Designing a minibinder against a Clonorchis sinensis lipid transfer protein

A phenylalanine set between a glycine and a histidine is the landmark of this site on the phosphatidylglycerol/phosphatidylinositol transfer protein of Clonorchis sinensis. Around it lie strands and loops that mix aromatic, aliphatic and polar side chains. Every structure and every effect on binding described here is a computational judgment of a modelled interface, with nothing measured.

Target sequence: MHLQNLLTRIMMVWMLHVTTATFYTKCNVKNARDISLISVMITPCDSIPCTLFKGEMASLDISFTANADIAAGVASAHALYGGFHIRFPHLEGNVCDFVDRSCPIVAGSIYTFTFAKVVDKQLPSTTLSIRWELRDSEGNNFICIELPLQIGEPRSSFGY

Starting binder, 86 residues: DDEARDERFDRLLRRAAREYAEYYEEYPEEYEDADEDSSREAALRFLLQFFEDNGYDFDPAARPNGPFIEIMLYFFNEYFDEYRRQ

A model of the two together, with the target as the first chain:
């Protein structure tokens, strides 16, 4: 009985140290077969939807297998609210600057796209969805995902 | 009707911010003298009127509420600041 309770508590502590799997959906893309998604992770993520805290670093990691050669272009993000898409002016960049391997993206290789930024303190504390688009050089999406997020107030310095 | 409508909303928001910034280029003291609540209310009135003038008729039940207003104003102010620094 004490051993079972100890094991249960160890498992609960490990769950508290392991991030919750990030919920996302795929949007429709013209070149859906050009890649296979391995994982999509938001950090931090301790709930569904993931809560990002104003003034703290947050990151998006998209791991994928390339099934075709891809001439990568621009990554960008949009806030989805009330049925509208509104582009974030500062969540953008060349895909090749954020992947963990040299461009071009080559068929048969695995890539991780990582974008990290401090959450703007002026962003409203609300729930919204964010749409990330990774486009090729012709402007066609080869990765498009949508994630619900909660934007939380800055955390107390207590409770590291 | 998907991307065209989405692009129109974002384009109108950017145009609204540009026109608002151009006004305060002529009258910078009106902007700097306003307190935060007055500035927010003025921006909101301008933004909602701008959208109505350009063919967006928000339903009364779908009119911007607290969270939607905060999101619209956040991006409006981001674009406004961007244009003022050009």
């Amino acid at each position: 009985m004490h051993l079972q309770n100890l094991l249960t508590r160890i498992m609960m502590v490990w769950m508290l140290h392991v991030t919750t799997a990030t919920f996302y959906t795929k949007c429709n893309v013209k070149n859906a077969r050009d890649i296979s998604l391995i994982s999509v992770m938001i950090t931090p993520c301790d709930s569904i939807p993931c809560t990002l805290f104003k003034g703290e670093m947050a990151s998006l990691d998209i791991s994928f297998t390339a099934n075709a050669d891809i001439a990568a272009g621009v990554a960008s993000a949009h806030a989805l609210y009330g049925g509208f898409h509104i582009r974030f002016p500062h969540l953008e960049g060349n895909v090749c600057d954020f992947v963990d391997r040299s461009c071009p993206i080559v068929a048969g290789s695995i890539y991780t796209f990582t974008f990290a930024k401090v959450v703007d303190k002026q962003l409203p504390s609300t729930t919204l969805s964010i749409r990330w688009e990774l486009r090729d050089s012709e402007g066609n999406n080869f990765i498009c995902i949508e994630l619900p997020l909660q934007i939380g107030e800055p955390r107390s310095s207590f409770g590291y | 009707d998907d991307e065209a409508r989405d692009e129109r909303f974002d384009r109108l928001l950017r145009r609204a911010a540009r026109e608002y910034a151009e006004y305060y280029e002529e009258y910078p003291e009106e902007y700097e003298d306003a307190d935060e609540d007055s500035s927010r209310e003025a921006a909101l009135r301008f933004l909602l009127q701008f959208f109505e003038d350009n063919g967006y008729d928000f339903d009364p039940a779908a009119r911007p509420n607290g969270p939607f207003i905060e999101i619209m104003l956040y991006f409006f102010n981001e674009y406004f600041d961007e244009y003022r620094r050009q």

The binder begins with helix 1 against the target's Phe84, His85 and Ile86. Helix 4 spans a wider surface, from the target's Tyr81 and Phe88 to the stretch between Asp120 and Thr126. Each mutant is built on the current lead, the best design so far, and compared with it.

Does L13A reduce the binder's predicted affinity for the target? Yes, it seems to fall sharply. The binder's Leu13, in helix 1, only grazes the target's Ile86, yet with alanine the complex has no dependable placement. So light a contact hardly explains the loss; leucine may also support the binder's own fold.

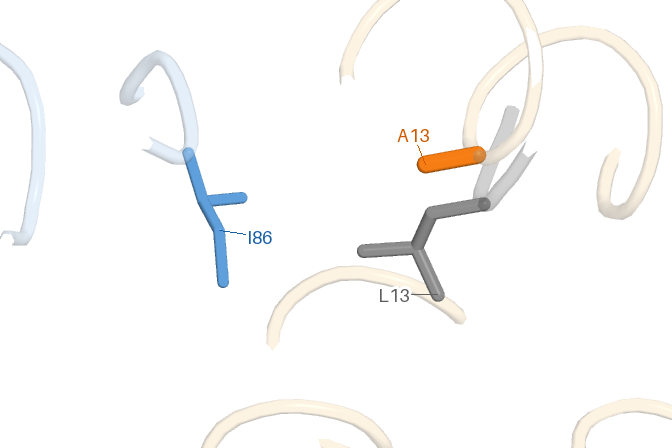
L13A beside the target's Ile86, with the old side chain in gray, the new one in orange and target residues in blue. In every panel, a dashed line is a polar contact in that particular model; a bond that most other predictions lack is treated as absent in the text.

True or false: with L13F, the binder is predicted to bind less well than the current lead. True, it is expected to bind less well. Phenylalanine makes fuller contact with the target's Ile86, but to no benefit. Since both a smaller and a larger side chain lose ground, this position probably depends on a leucine-sized fit.

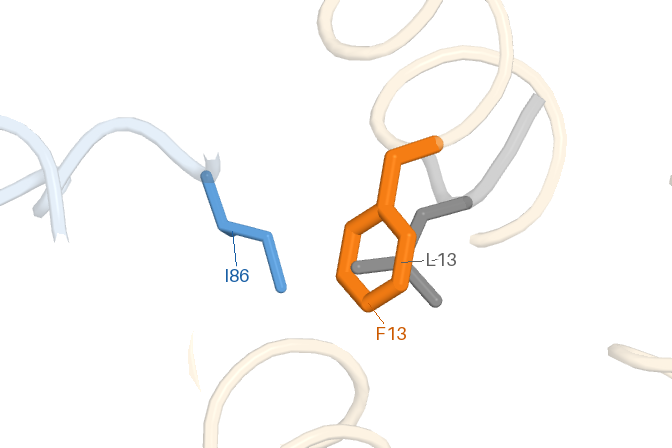
L13F beside the target's Ile86.

How is predicted binding affected by D6R, R14H and I71F together? Very negatively. In helix 1 of the current lead, Asp6 hydrogen-bonds to the target's His85, and Arg14 sits near the like charge of the target's Arg87. In helix 4, Ile71 rests against the target's Tyr81, Pro124 and Thr126. The mutant cannot be placed reliably. A lost hydrogen bond or a crowding ring could outweigh any relief of repulsion, but the mutations cannot be judged separately.

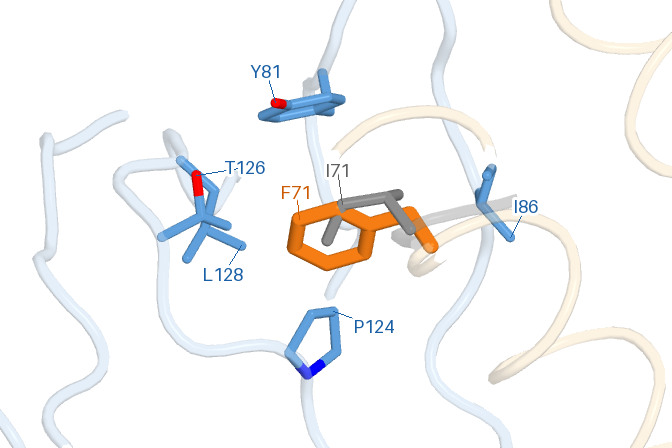
I71F among the target's Tyr81, Ile86, Pro124, Thr126 and Leu128.

Would the mutant with D57E and F58L bind better or worse than the current lead? Worse, according to the prediction. Both positions lie in a binder loop and make no consistent contact with the target before or after, so the contacts offer no explanation.

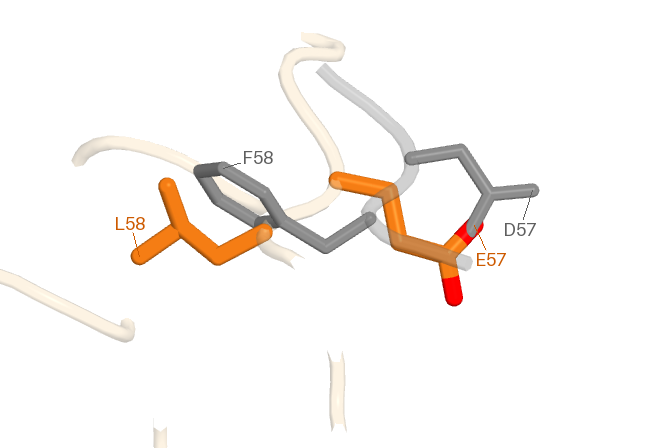
D57E and F58L, with no target residue near enough to be drawn.

What verdict would you give Y74R? Strongly unfavourable; predicted binding drops steeply. The binder's Tyr74, in helix 4, hydrogen-bonds to the target's Asp120 and lies against Gln122, Leu123 and Pro124. Arginine might seem a natural partner for the aspartate, but the mutant finds no convincing pose. A long, charged side chain probably suits this partly hydrophobic patch poorly.

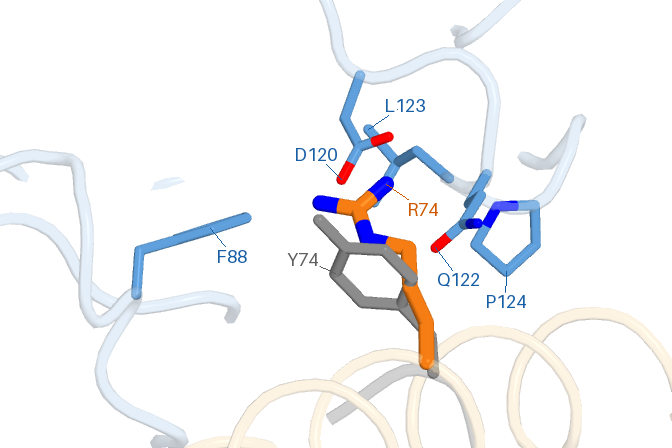
Y74R laid onto the earlier design's pose, with the target's Phe88, Asp120, Gln122, Leu123 and Pro124.

What's the verdict on E70Q with Y79M? Unfavourable, with weaker binding predicted. Both are in helix 4, where Gln70 keeps the glutamate's contact with the target's Pro124. The binder's Tyr79 hydrogen-bonds to the backbone of the target's Arg87 and leans on Pro89, whereas methionine lacks the hydroxyl and merely brushes Ile86 and Arg87. That is the likelier cause, though neither mutation is tested alone.

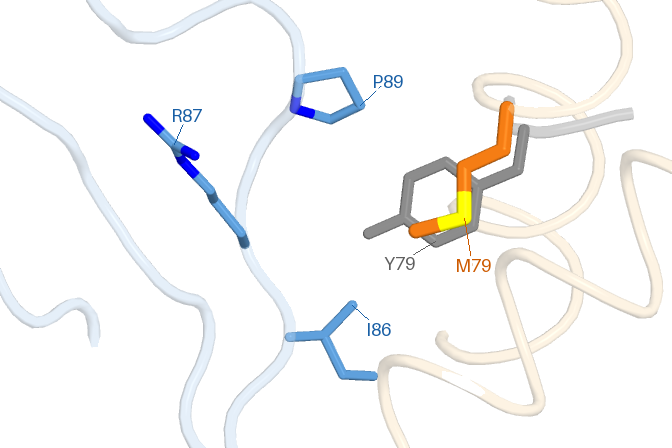
Y79M near the target's Ile86, Arg87 and Pro89.

Does the combination of D6H, P67I and E70W reduce affinity? Yes, predicted affinity decreases. The binder's His6 touches the target's Gly83 and His85 but lacks the aspartate's hydrogen bond. In helix 4, Ile67 meets the target's Tyr81 and Thr126 more fully than proline does, and Trp70 stays on Pro124. Meanwhile the binder's Ile71 leaves Thr126 and its Tyr74 leaves Pro124, suggesting that added bulk displaces existing packing.

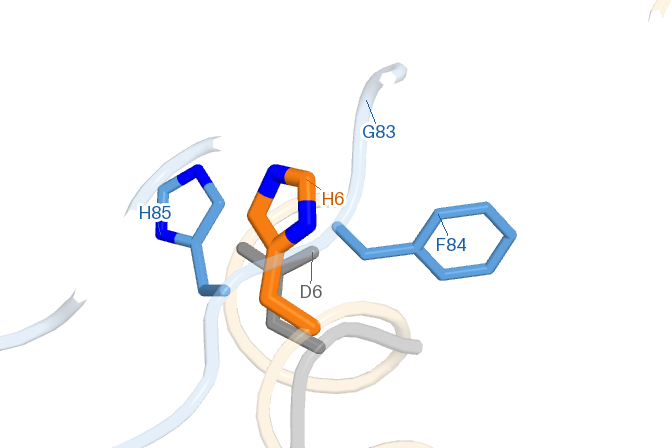
D6H beside the target's Gly83, Phe84 and His85.

True or false: with E70Q, F75A and E78Q, the binder is predicted to bind less well than the current lead. False; it is expected to bind better, and all three helix 4 mutations are carried forward. Gln70 stays on the target's Pro124. The binder's Phe75 covers the target's Ala79, Ile86, Phe88 and Pro89, while alanine touches only Phe88. The binder's Glu78 sits near the like charge of the target's Asp120; neutral Gln78 instead nestles against Phe88, Pro89 and His90, with hydrogen bonds to His90 that involve both backbones.

Elsewhere, the binder's Arg5 reaches the target's Phe84 and its Asp6 bonds to the His85 backbone, while its Tyr74 gives up the bond to Asp120. Less bulk and less repulsion may let the helix settle differently, but the credit belongs to the group.

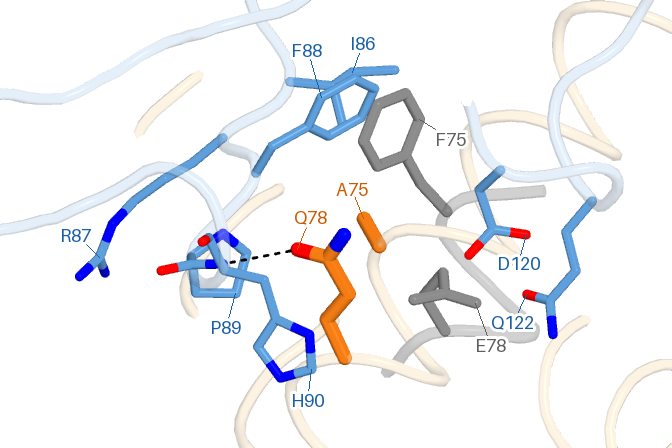
F75A and E78Q with the target's Ile86, Arg87, Phe88, Pro89, His90, Asp120 and Gln122.

How is predicted binding affected by A62L and N65D? Positively, so this mutant becomes the current lead. Neither loop position makes lasting contact with the target, before or after. However, the binder's Arg40, in helix 3, now hydrogen-bonds to the backbone of the target's Gln122, and its Glu82 reaches Pro89, while its Asp10 eases off Arg87. The effect appears indirect, perhaps through the way the loop positions helix 4.

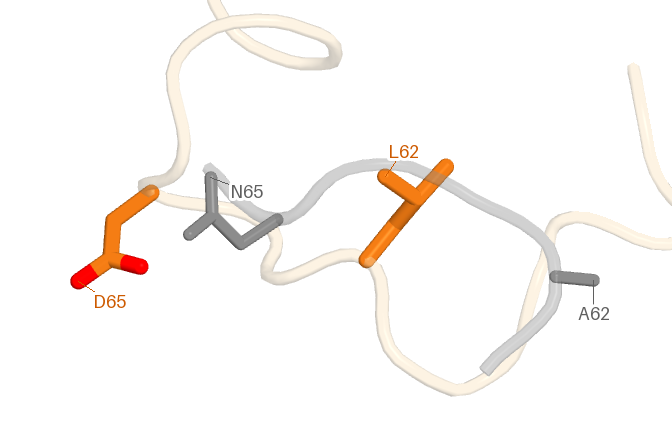
A62L and N65D, with the old binder laid onto the new pose and no target residue near enough to be drawn.

Would the mutant with F9M and F68W bind better or worse than the current lead? Far worse, by the prediction. The binder's Phe9, in helix 1, lies against the target's Phe84 and Ile86, whereas methionine only skims His85 and Ile86. In helix 4, Trp68 retains the phenylalanine's contacts with the target's Tyr81 and Phe84. Losing one ring and enlarging another may spoil the aromatic cluster, though either mutation could be responsible.

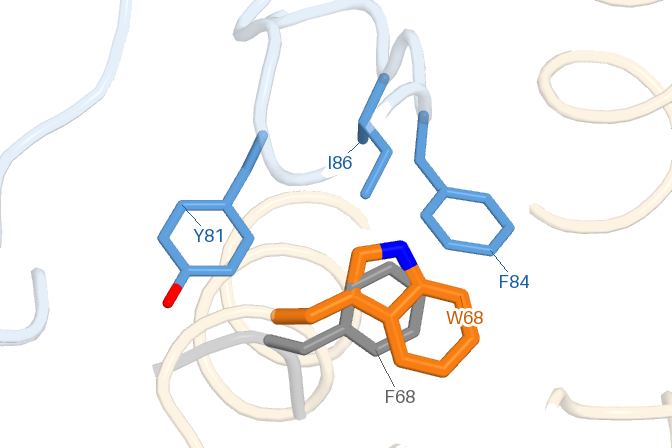
F68W with the target's Tyr81, Phe84 and Ile86.

What verdict would you give D10H? Very unfavourable; modelled binding goes well down. The binder's Asp10, in helix 1, has only glancing contact with the target's Arg87. Histidine presses on Ile86 and Arg87 and hydrogen-bonds to the backbone of His85 and Arg87. But the binder's Asp6 loses its hold on the target's Phe84 and the His85 backbone, so the new contacts seem to displace more useful ones. A negative charge near Arg87 also disappears.

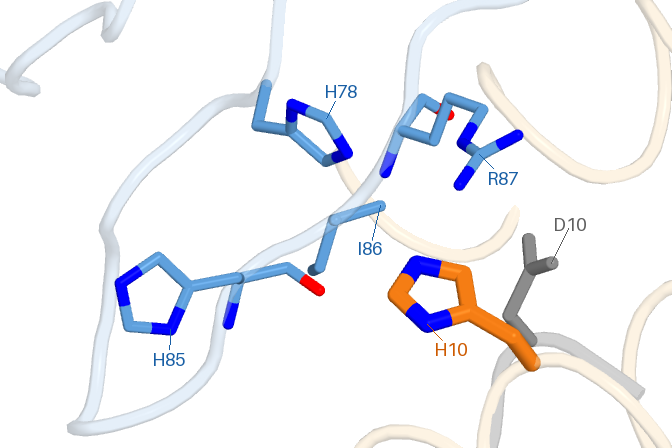
D10H with the target's His78, His85, Ile86 and Arg87.

What's the verdict on P67L? Unfavourable, with much weaker binding predicted. Leucine touches the same target residues as proline: Tyr81, Pro124 and Thr126. Farther away, the binder's Glu36 gains a salt bridge to the target's Lys121, but its Arg40 loses Gln122 and its Asp81 loses His90. Proline's compact, rigid ring may set the early part of helix 4 in a way leucine cannot.

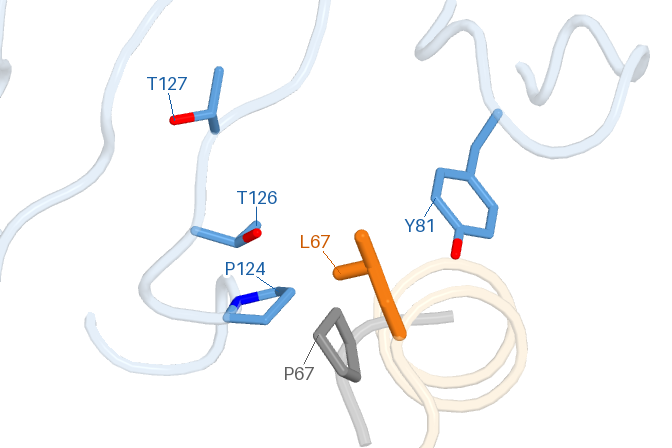
P67L with the target's Tyr81, Pro124, Thr126 and Thr127.

Does Q78N with E82Y reduce affinity? No, predicted affinity seems steady, and the current lead stays. In helix 4, the shorter Asn78 gives up the target's Phe88 but keeps Pro89 and still hydrogen-bonds to His90. Tyr82 loses the glutamate's contact with Pro89. The binder's Asp10 gains a salt bridge to the target's Arg87 and its Tyr74 bonds to His90, which may offset the losses.

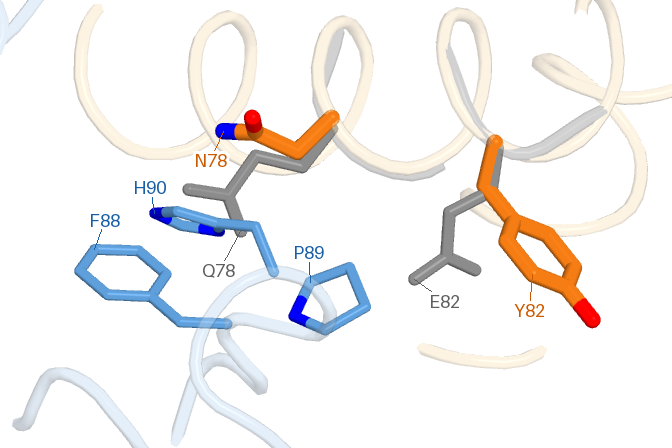
Q78N and E82Y with the target's Phe88, Pro89 and His90.

True or false: with R5I, P67N and Q78R, the binder is predicted to bind less well than the current lead. True, weaker binding is expected. The binder's Arg5, in helix 1, hydrogen-bonds to the backbone of the target's Gly83 and rests on Phe84; isoleucine does neither. Asn67 adds hydrogen bonds to the target's Tyr81 and Thr126. Arg78 trades the bonds to His90 for a salt bridge with Asp120 and a bond to Gln122. Together, these new polar contacts apparently fail to repay what is lost.

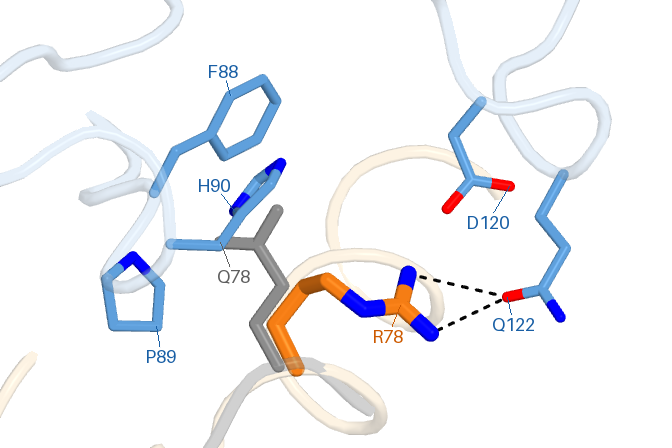
Q78R with the target's Phe88, Pro89, His90, Asp120 and Gln122.

How is predicted binding affected by R5Y? Negatively, by a wide margin. Tyrosine still lies on the target's Phe84 but makes no bond to the Gly83 backbone, and the binder's neighbouring Asp6 loses Phe84 and its bond to the His85 backbone. Arginine probably suits this spot because its long chain packs while its tip donates a hydrogen bond.

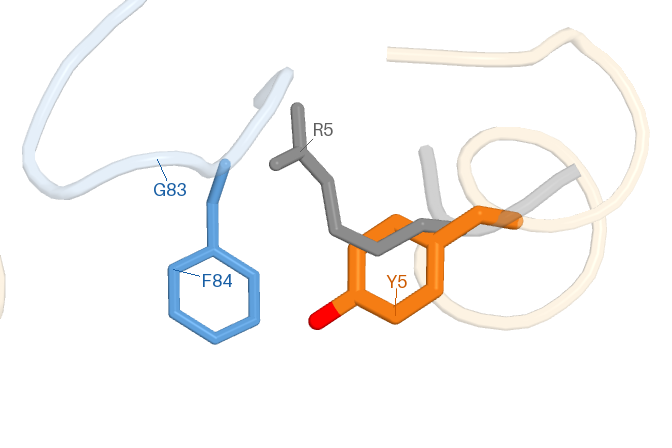
R5Y beside the target's Gly83 and Phe84, with the old binder laid onto the new pose.

Would the mutant with R5K, F9P and P67D bind better or worse than the current lead? Much worse, the prediction says. Lys5 keeps arginine's charge but has no stable contact with the target. Pro9 retains the target's Phe84, loses Ile86 and may distort helix 1. Asp67 hydrogen-bonds to the target's Thr126 but leaves Pro124. Any of these could contribute.

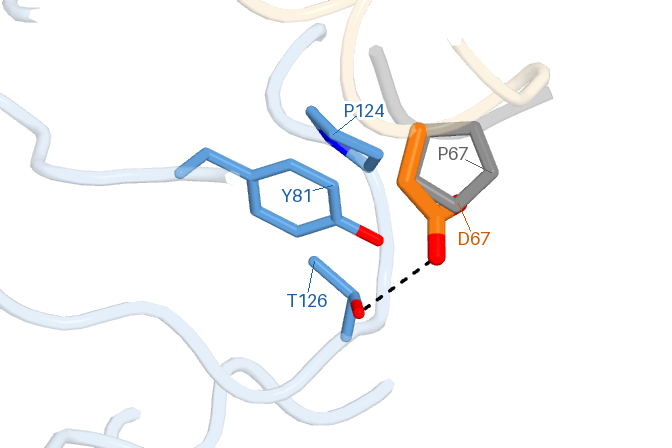
P67D with the target's Tyr81, Pro124 and Thr126.

What verdict would you give Y74V? Favourable; predicted binding goes up, and the mutation is kept. In the current lead, Tyr74 touches the target's Phe88, Asp120 and Leu123, with no hydrogen bond to Asp120. Valine preserves these contacts and adds Gln122, although the binder's Ile71 slips off Ile86. Taken with the earlier arginine mutant, this suggests that the patch prefers a compact, nonpolar side chain.

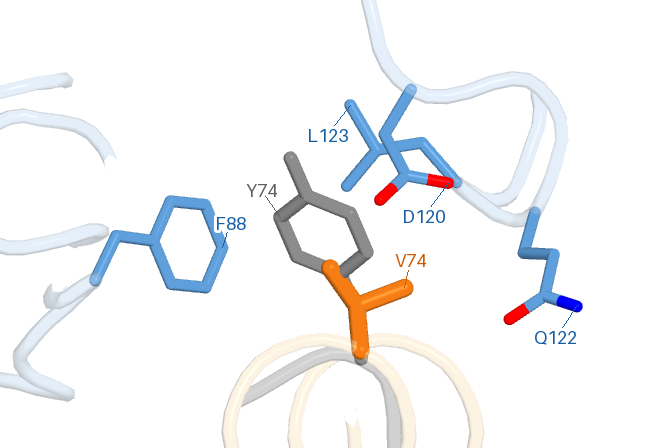
Y74V with the target's Phe88, Asp120, Gln122 and Leu123.

This mutant is the best design overall, carrying A62L, N65D, E70Q, Y74V, F75A and E78Q. Its interface is modelled with confidence, and its predicted binding is far better than that of the starting binder.

Final sequence: DDEARDERFDRLLRRAAREYAEYYEEYPEEYEDADEDSSREAALRFLLQFFEDNGYDFDPALRPDGPFIQIMLVAFNQYFDEYRRQ

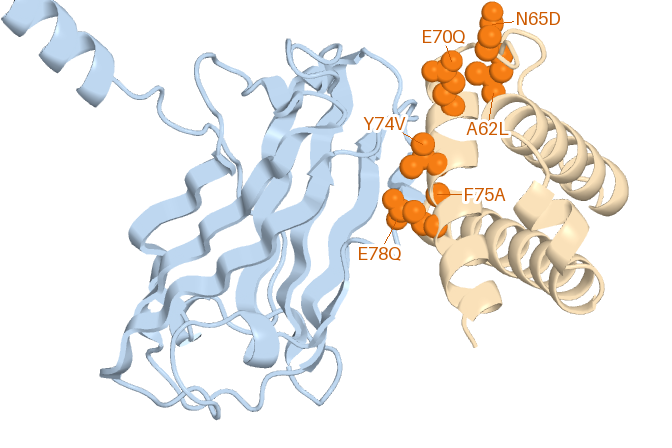
The final complex, with the target in pale blue, the binder in pale orange and side chains that differ from the start as orange spheres.

What does this target want from a binder? Along the target's Gly83 to Ile86, the predictions favour the binder's Arg5 and Asp6 for hydrogen bonds to the backbone, with Phe9 and Phe68 packed around the target's Phe84. Nearby, they favour keeping the binder's Asp10 and Leu13. Against the target's Tyr81 and Pro124, they favour the binder's Pro67 and Ile71. Around the target's Phe88, they favour small nonpolar side chains, the binder's Val74 and Ala75, followed by a neutral amide at 78 to bond with the target's His90 and Tyr79 to cover Pro89. Support for several of these choices comes only from combined mutations.

The predictions disfavour arginine at binder position 74, larger side chains at 10, 13 and 67, and tyrosine at 5. They probably also disfavour an acid at 78, close to the target's Asp120. Above all, they favour preserving the fit of both helices over adding contacts at one spot, and they suggest that binder loops can matter without touching the target.